# Editing a nanobody against a winged helix-turn-helix protein

The target is a winged helix-turn-helix domain-containing protein from Fusobacteriales.

Target sequence: MKYSFEKTGAAAGKVWNYLNENGATGIKAMVDNSELKKDEVLLALGWLFREEKIGSEKKGRTIVFFLK

Starting nanobody: QVQLVESGGGLVQPGGSLRLSCAASGSFSDISLIGWYRQAPGEQRESVASMTSRGLTEYADSVKGRFTISRDNAKNTVALQMNSLKPEDTAVYYCHANVFSRRGFGQYWGQGTQVTVSS

Co-folded model of the target and the binder:
């Protein structure tokens, strides 16, 4: 298992596109409906937060992420 | 949207140096990651050096200490200074950028520039 800027940056793009196509959603949906493992989804979300591309919101017992 | 144009490739003897340059059209503020890949004949393209929008850098183990990536925001260019070149560094070198735009996430590649290290 090797992490890099290139792999994490590409994963960020995939997660961004998923949110753009599907609206606000949680981590489970991203993992279930992508080629990304959970670790990769989490790193991608961290990248997108740092780039200020997403926010999060607590909805009941879950957290959803959305494009700003 | 973003166009990347490489320059600076050529033929050099082992131990020599080259400086590659990549000019980007568009704003670097839209570029999330920019860097250099290389591909030798019959091999997979590999990352050589990259820089995030914050200026953090990452290098392949094979080039650490010999190659340096740098950025000139005023000229919208990124450079790769390659020192102590070895025959194993022979490859086509590509500039690559990740960009977030209104139309989505995009990856952009330059045309590539040949670097040949040979006696």
């Amino acid at each position: 298992m090797k992490y890099s800027f290139e792999k994490t940056g590409a994963a960020a793009g995939k997660v961004w596109n998923y949110l753009n196509e599907n609206g606000a959603t949680g981590i489970k949906a991203m993992v279930d409906n992508s080629e990304l493992k959970k670790d990769e989804v989490l790193l991608a979300l961290g990248w997108l937060f740092r780039e200020e591309k997403i926010g999060s919101e607590k909805k009941g017992r879950t957290i959803v992420f959305f494009l700003k | 949207q973003v166009q990347l144009v490489e320059s600076g490739g050529g033929l050099v003897q082992p131990g020599g140096s080259l400086r590659l340059s990549c000019a980007a059209s568009g704003s670097f503020s839209d570029i999330s990651l920019i860097g250099w890949y290389r591909q030798a004949p019959g091999e997979q393209r590999e990352s050589v050096a990259s820089m995030t929008s914050r200026g953090l850098t990452e290098y392949a183990d094979s080039v650490k200490g010999r190659f340096t990536i740098s950025r000139d925001n005023a000229k919208n260019t990124v450079a790769l200074q390659m020192n102590s070149l070895k025959p194993e560094d022979t490859a086509v070198y590509y500039c690559h950028a990740n960009v977030f735009s209104r139309r989505g996430f995009g990856q952009y590649w330059g045309q590539g520039t040949q670097v040949t290290v040979s006696s």

Every structure and binding outcome described here is computed rather than measured.

## The loops facing the target's helices

Would serine in place of the binder's Thr57, which grazes target Phe5, and glutamine in place of Phe100, which rests against target Ala12, Trp16, Leu48 and Lys53, weaken binding?

Yes, predicted binding is weaker than the starting design's, and no reliable pose emerges. Losing the aromatic ring may be responsible.

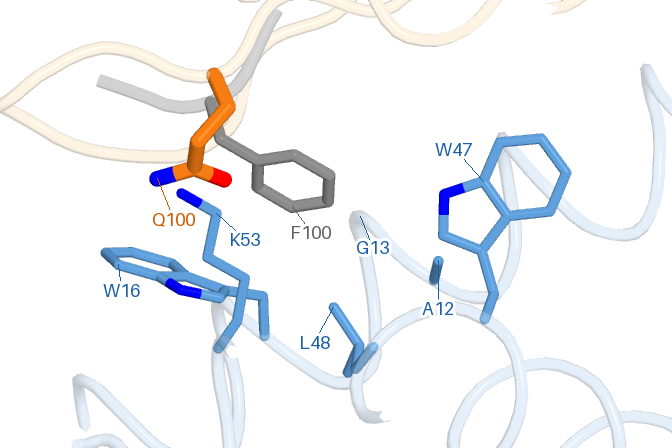
Glutamine (orange) in place of Phe100 (gray), with target residues including Trp16, Leu48 and Lys53 in blue. Here and below, any dashes link polar atoms that lie close in one sampled model; the text counts only contacts that most of the models share.

How does the binder rate with methionine in place of both Thr52 and Phe100, and threonine in place of Phe105? The originals touch target Phe5, the Trp16 patch and Gly13, respectively.

The edits are most likely harmful to predicted binding. The pose is uncertain, leaving the cause open.

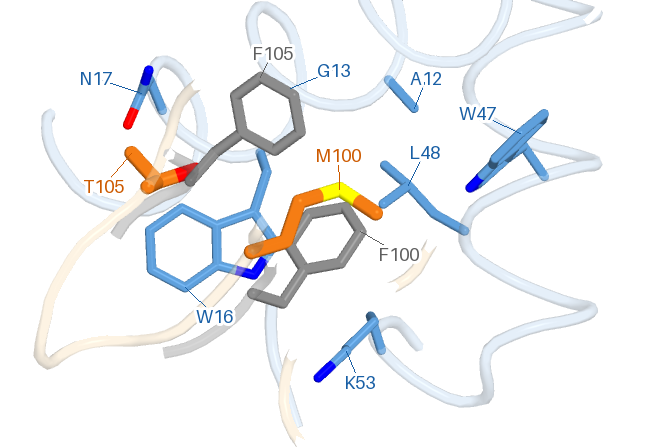
Methionine in place of Phe100 and threonine in place of Phe105, near target Gly13 and Trp16.

What is the verdict on arginine in place of Leu33, which contacts target Phe5, Glu6 and Trp47, with alanine in place of Ser53, which hydrogen-bonds to target Glu51?

The pair is predicted to be detrimental, with no settled pose. A charge may sit poorly among those aromatic rings.

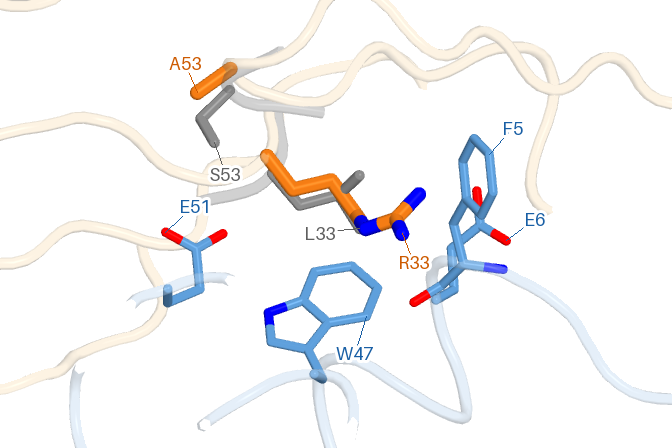
Arginine in place of Leu33 and alanine in place of Ser53, overlaid on the earlier pose near target Trp47 and Glu51.

Would aspartate in place of Glu58, which touches target Ser4 and Phe5 and hydrogen-bonds to the latter's backbone, make a poorer binder?

Yes, in the prediction, and its placement becomes doubtful. The charge is unchanged, so the shorter side chain may simply fail to reach that backbone.

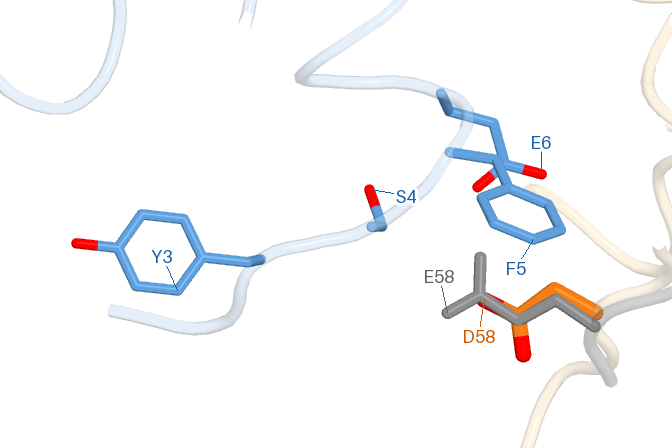
Aspartate in place of Glu58, beside target Ser4, Phe5 and Glu6.

## The surface at target Gly9 and Ala10

How does glutamate rate in place of Asn98, which only brushes target Gly9 and Ala10?

It most likely harms predicted binding. No dependable pose forms, perhaps because nearby target Glu6 repels the new charge.

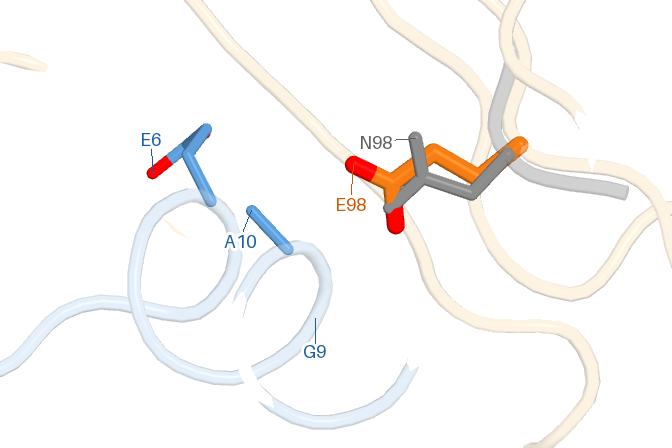
Glutamate in place of Asn98, overlaid on the earlier pose near target Glu6, Gly9 and Ala10.

And the verdict on leucine in place of that same lightly engaged Asn98?

It is predicted to be neutral, so the starting design remains the current lead. Leucine settles against target Gly9, but binder Phe100 trades target Trp16 and Lys53 for Trp47, possibly cancelling any gain.

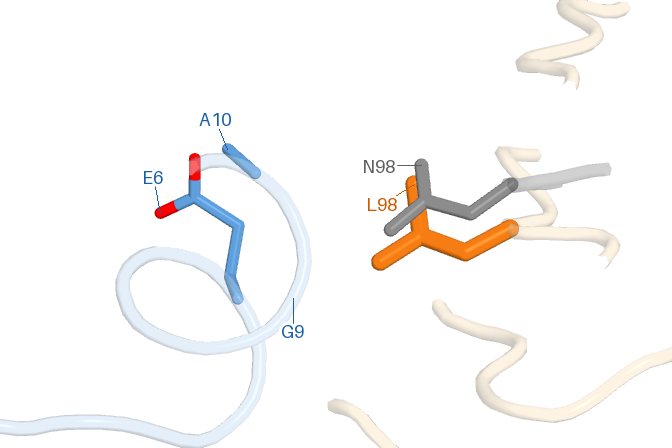
Leucine in place of Asn98, beside target Glu6, Gly9 and Ala10.

## Target Arg50 and the surrounding loop contacts

Would binding suffer with tyrosine in place of Arg54, which lies against target Arg50, and alanine in place of Leu56, which contacts target Phe5?

No, predicted binding is far better, and both edits enter the current lead. Each position keeps its partner, while binder Asp30 gains a salt bridge to target Lys53, Thr52 reaches target Trp47, and Phe105 gains a backbone hydrogen bond with target Asn17. Relief of repulsion between the arginines is a likely reason, though alanine may contribute.

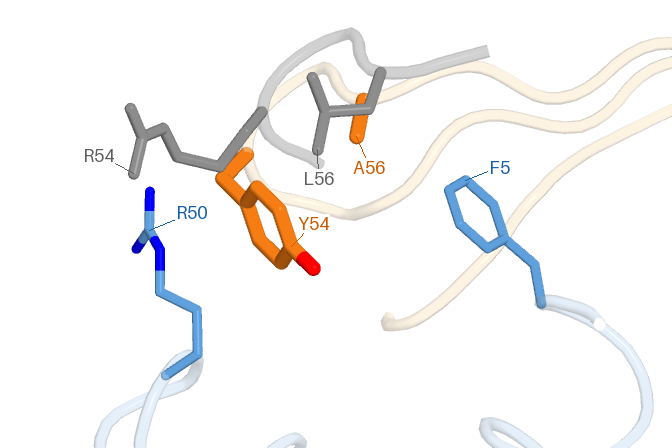
Tyrosine in place of Arg54 and alanine in place of Leu56, with target Arg50 and Phe5.

How does the binder fare with leucine in place of both Tyr54 and Phe100, plus isoleucine in place of Thr57? The tyrosine meets target Arg50, the phenylalanine meets target Trp16 and Lys53, and the threonine skims target Phe5.

Predicted binding is far worse. The leucines keep those partners, but the binder loses Asp30's salt bridge and Ser32's hydrogen bonds, suggesting a shifted fit.

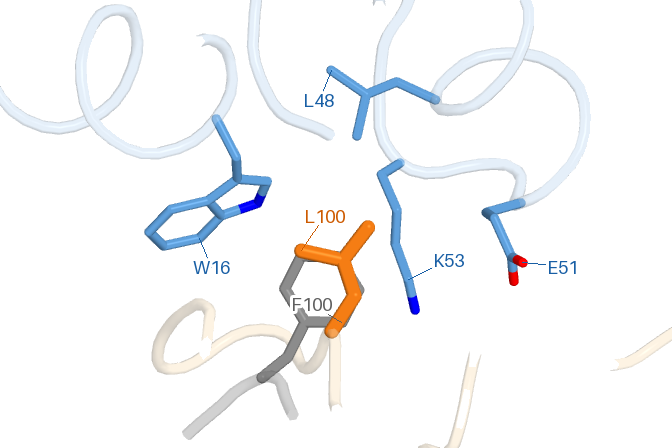
Leucine in place of Phe100, near target Trp16, Leu48 and Lys53.

What is the verdict on arginine in place of Tyr54, next to target Arg50, alanine in place of Gly106, which has no steady partner, and glutamate in place of Gln107, which grazes target Ala10?

The step is predicted to be strongly detrimental. Neither Ala106 nor Glu107 holds a target contact, and the restored repulsion with target Arg50 is a plausible cause.

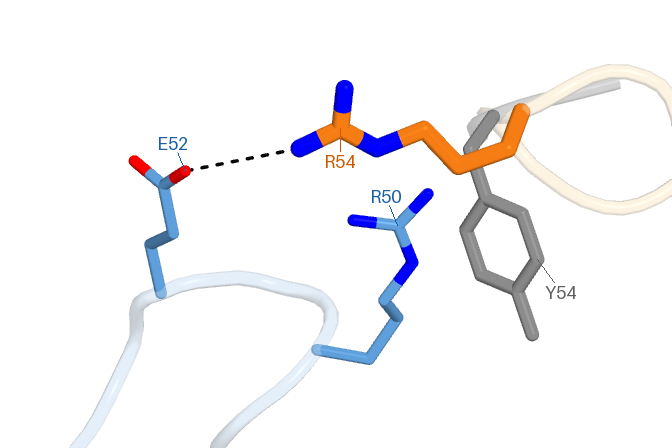
Arginine in place of Tyr54, with target Arg50 and Glu52.

## The patches around target Trp16 and Trp47

How does valine in place of Thr52, which touches target Phe5 and Trp47, rate alongside glutamine in place of Phe105, which meets target Gly13 and Asn17?

Together they are predicted to be very harmful. Valine keeps its partners and glutamine engages target Trp16 and Asn17. The cost may lie elsewhere, as binder Asp30 loses its salt bridge and Ser32 its hydrogen bond to target Trp47.

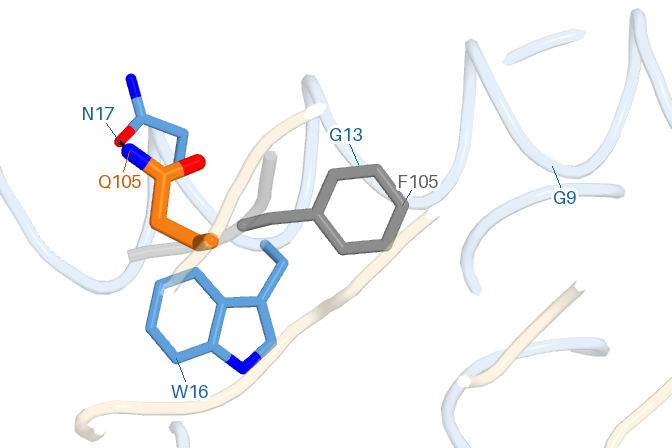
Glutamine in place of Phe105, near target Gly13, Trp16 and Asn17.

What is the verdict on tyrosine in place of Thr57, barely within reach of target Phe5, with leucine in place of Phe105, which covers target Gly13?

The prediction is strongly unfavorable, with no trustworthy pose. A flat ring may suit the surface over glycine better than leucine does, but either edit could be responsible.

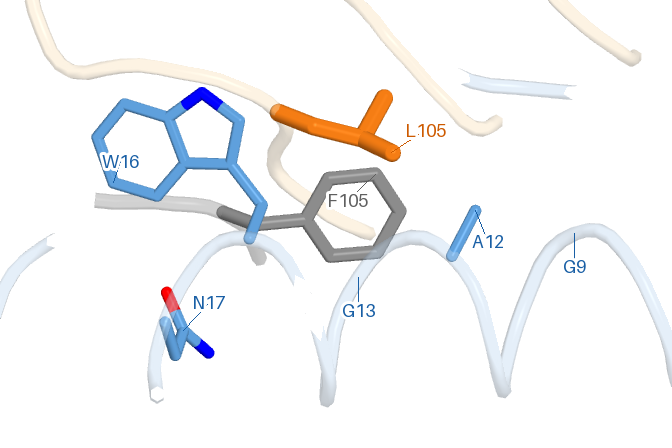
Leucine in place of Phe105, near target Gly13, Trp16 and Asn17.

Would valine in place of Asp30, the salt-bridge partner of target Lys53, and asparagine in place of Tyr54, against target Arg50, weaken binding?

Yes, greatly, according to the prediction. Asparagine still touches target Arg50, but valine only skims target Glu51 and Lys53. Both the missing charge pair and the missing ring may matter.

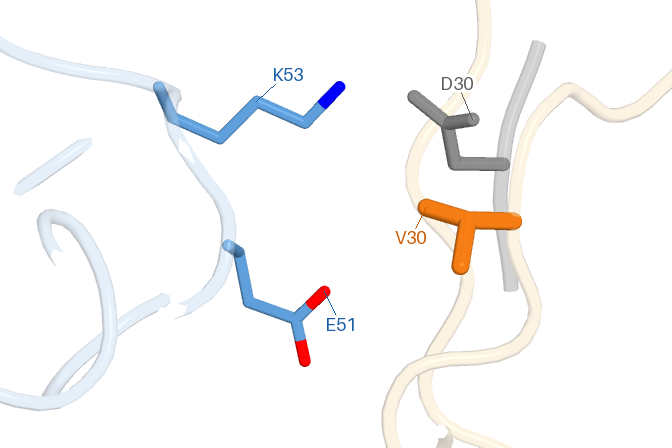
Valine in place of Asp30, beside target Glu51 and Lys53.

How do histidine in place of Ser32 and leucine in place of both Ser50 and Tyr54 rate? Ser32 hydrogen-bonds to target Trp47 and Glu51, Ser50 brushes target Phe5, and Tyr54 leans on target Arg50.

They are predicted to be very harmful. Histidine keeps the bond to target Trp47 but not Glu51, Leu50 meets the target's charged Glu6, and Leu54 stays against target Arg50. Poorer polar pairing may contribute.

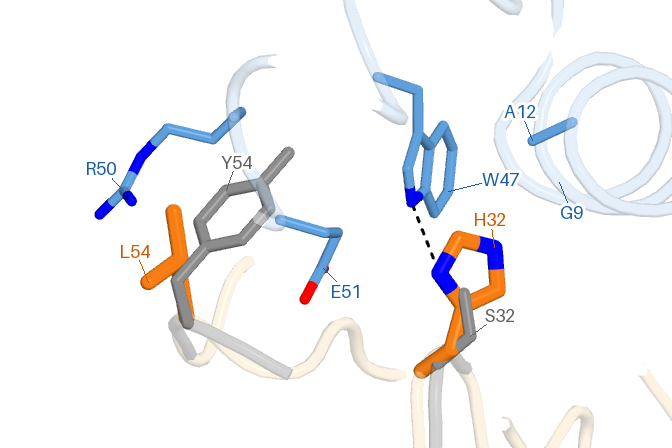
Histidine in place of Ser32 and leucine in place of Tyr54, near target Trp47, Arg50 and Glu51.

What is the verdict on threonine in place of Leu33 and isoleucine in place of Thr52, both against target Phe5 and Trp47, with tyrosine in place of Phe100, against target Trp16 and Lys53?

The combination is predicted to be severely detrimental. Without a reliable pose, contacts cannot explain why.

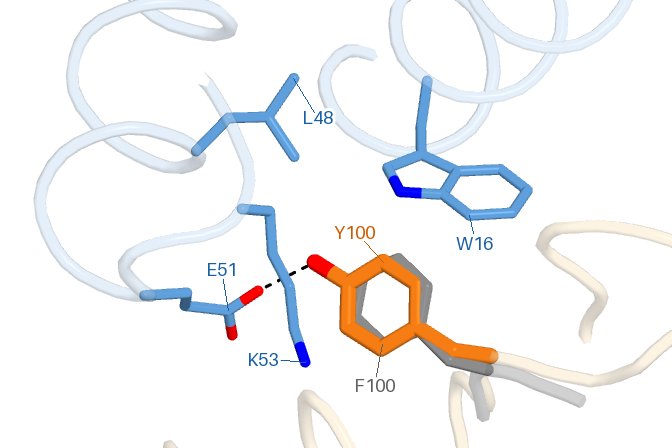
Tyrosine in place of Phe100, near target Trp16, Glu51 and Lys53.

Would arginine alone in place of Phe100, which rests on target Trp16 and Lys53, make a weaker binder?

No, this variant is predicted to bind better and becomes the current lead. Arginine keeps both contacts and adds a salt bridge to target Glu51, which binder Tyr54 now also touches. The bridge apparently outweighs the like charge of target Lys53.

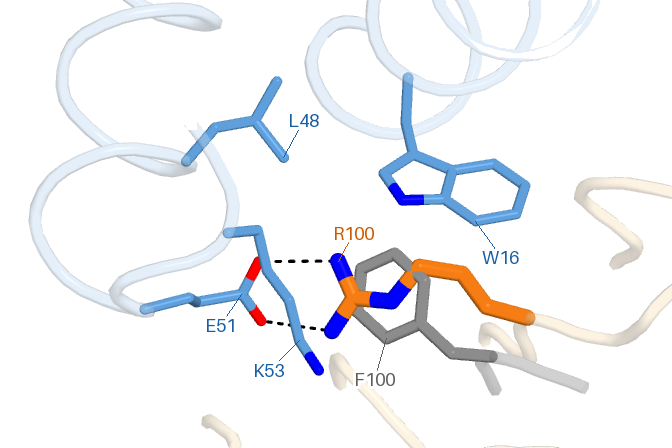
Arginine in place of Phe100, near target Trp16, Glu51 and Lys53.

## From target Phe5 across to Glu51

How does the binder rate with phenylalanine in place of Thr57, threonine in place of Asn98 and valine in place of Arg100? Thr57 grazes target Phe5, Asn98 grazes target Gly9 and Ala10, and Arg100 pairs with target Glu51.

Predicted binding is far worse, and the pose is unresolved. Valine cannot form the salt bridge, which probably contributes.

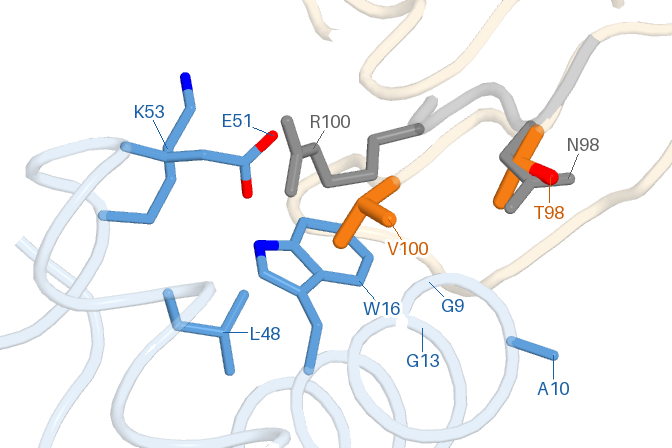
Valine in place of Arg100 and threonine in place of Asn98, overlaid on the earlier pose near target Gly9, Trp16 and Glu51.

What is the verdict on tyrosine in place of Leu33, which nestles against target Phe5 and Trp47?

This single edit is predicted to be strongly detrimental. No convincing pose remains, suggesting that the site cannot accommodate the larger, more polar side chain.

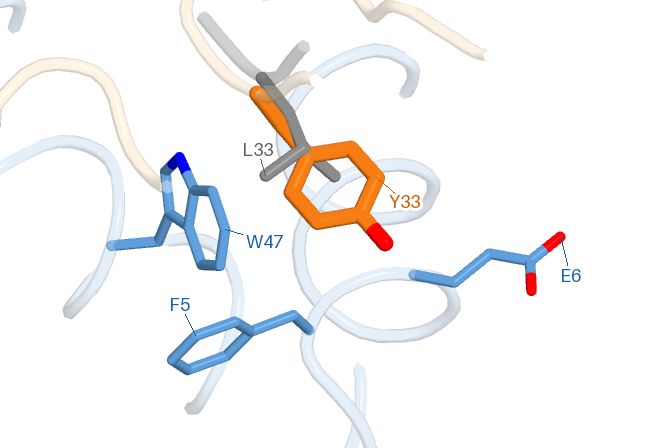
Tyrosine in place of Leu33, with target Phe5, Glu6 and Trp47.

Would binding weaken with leucine in place of Ser53, phenylalanine in place of Asn98 and glutamate in place of Gln107? Ser53 hydrogen-bonds to target Glu51, while the others brush the target around Ala10.

No, predicted binding improves, and all three edits are kept. Leu53 lies against target Glu51, Phe98 covers target Glu6, Gly9 and Ala10, and Glu107 has no steady partner. Binder Ser47 and Ser50 regain hydrogen bonds to target Glu6. The ring may fill spare space, though its effect is not isolated.

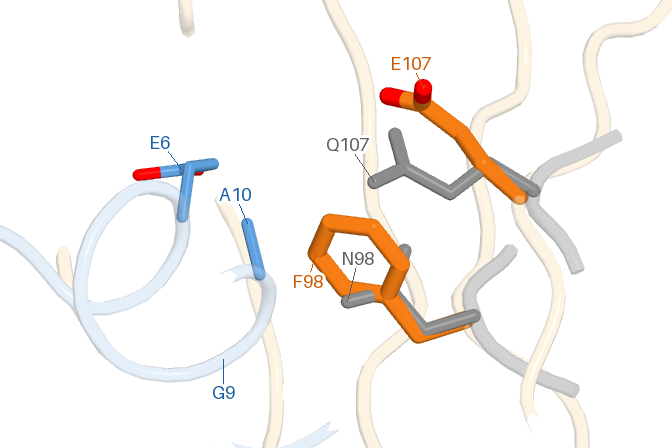
Phenylalanine in place of Asn98 and glutamate in place of Gln107, with target Glu6, Gly9 and Ala10.

## The whole interface

The best design carries Leu53, Tyr54, Ala56, Phe98, Arg100 and Glu107. Its interface is confidently modelled, and it is predicted to bind far better than the start.

Final sequence: QVQLVESGGGLVQPGGSLRLSCAASGSFSDISLIGWYRQAPGEQRESVASMTLYGATEYADSVKGRFTISRDNAKNTVALQMNSLKPEDTAVYYCHAFVRSRRGFGEYWGQGTQVTVSS

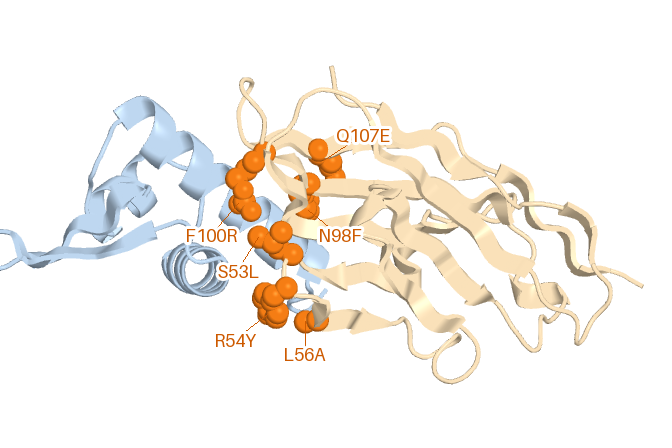
The final complex, with the target pale blue, the binder pale orange and the changed side chains as orange spheres.

What does this target want from a binder?

The predictions favor matched charges: binder Asp30 for target Lys53, binder Arg100 for target Glu51, and an uncharged ring, Tyr54, against target Arg50. They also favor aromatic binder residues, Phe98 and Phe105, over the target's small glycines and alanines. Modestly sized Leu33 and Thr52 fit against target Phe5 and Trp47, while binder Ser32, Ser47, Ser50 and Glu58 supply hydrogen bonds.

Single edits argue for avoiding tyrosine at binder position 33, a shorter acid at 58 and glutamate at 98. Arginine at 54 and replacements for Asp30, Ser32 or Phe105 also look unfavorable, though that evidence comes only from combined edits.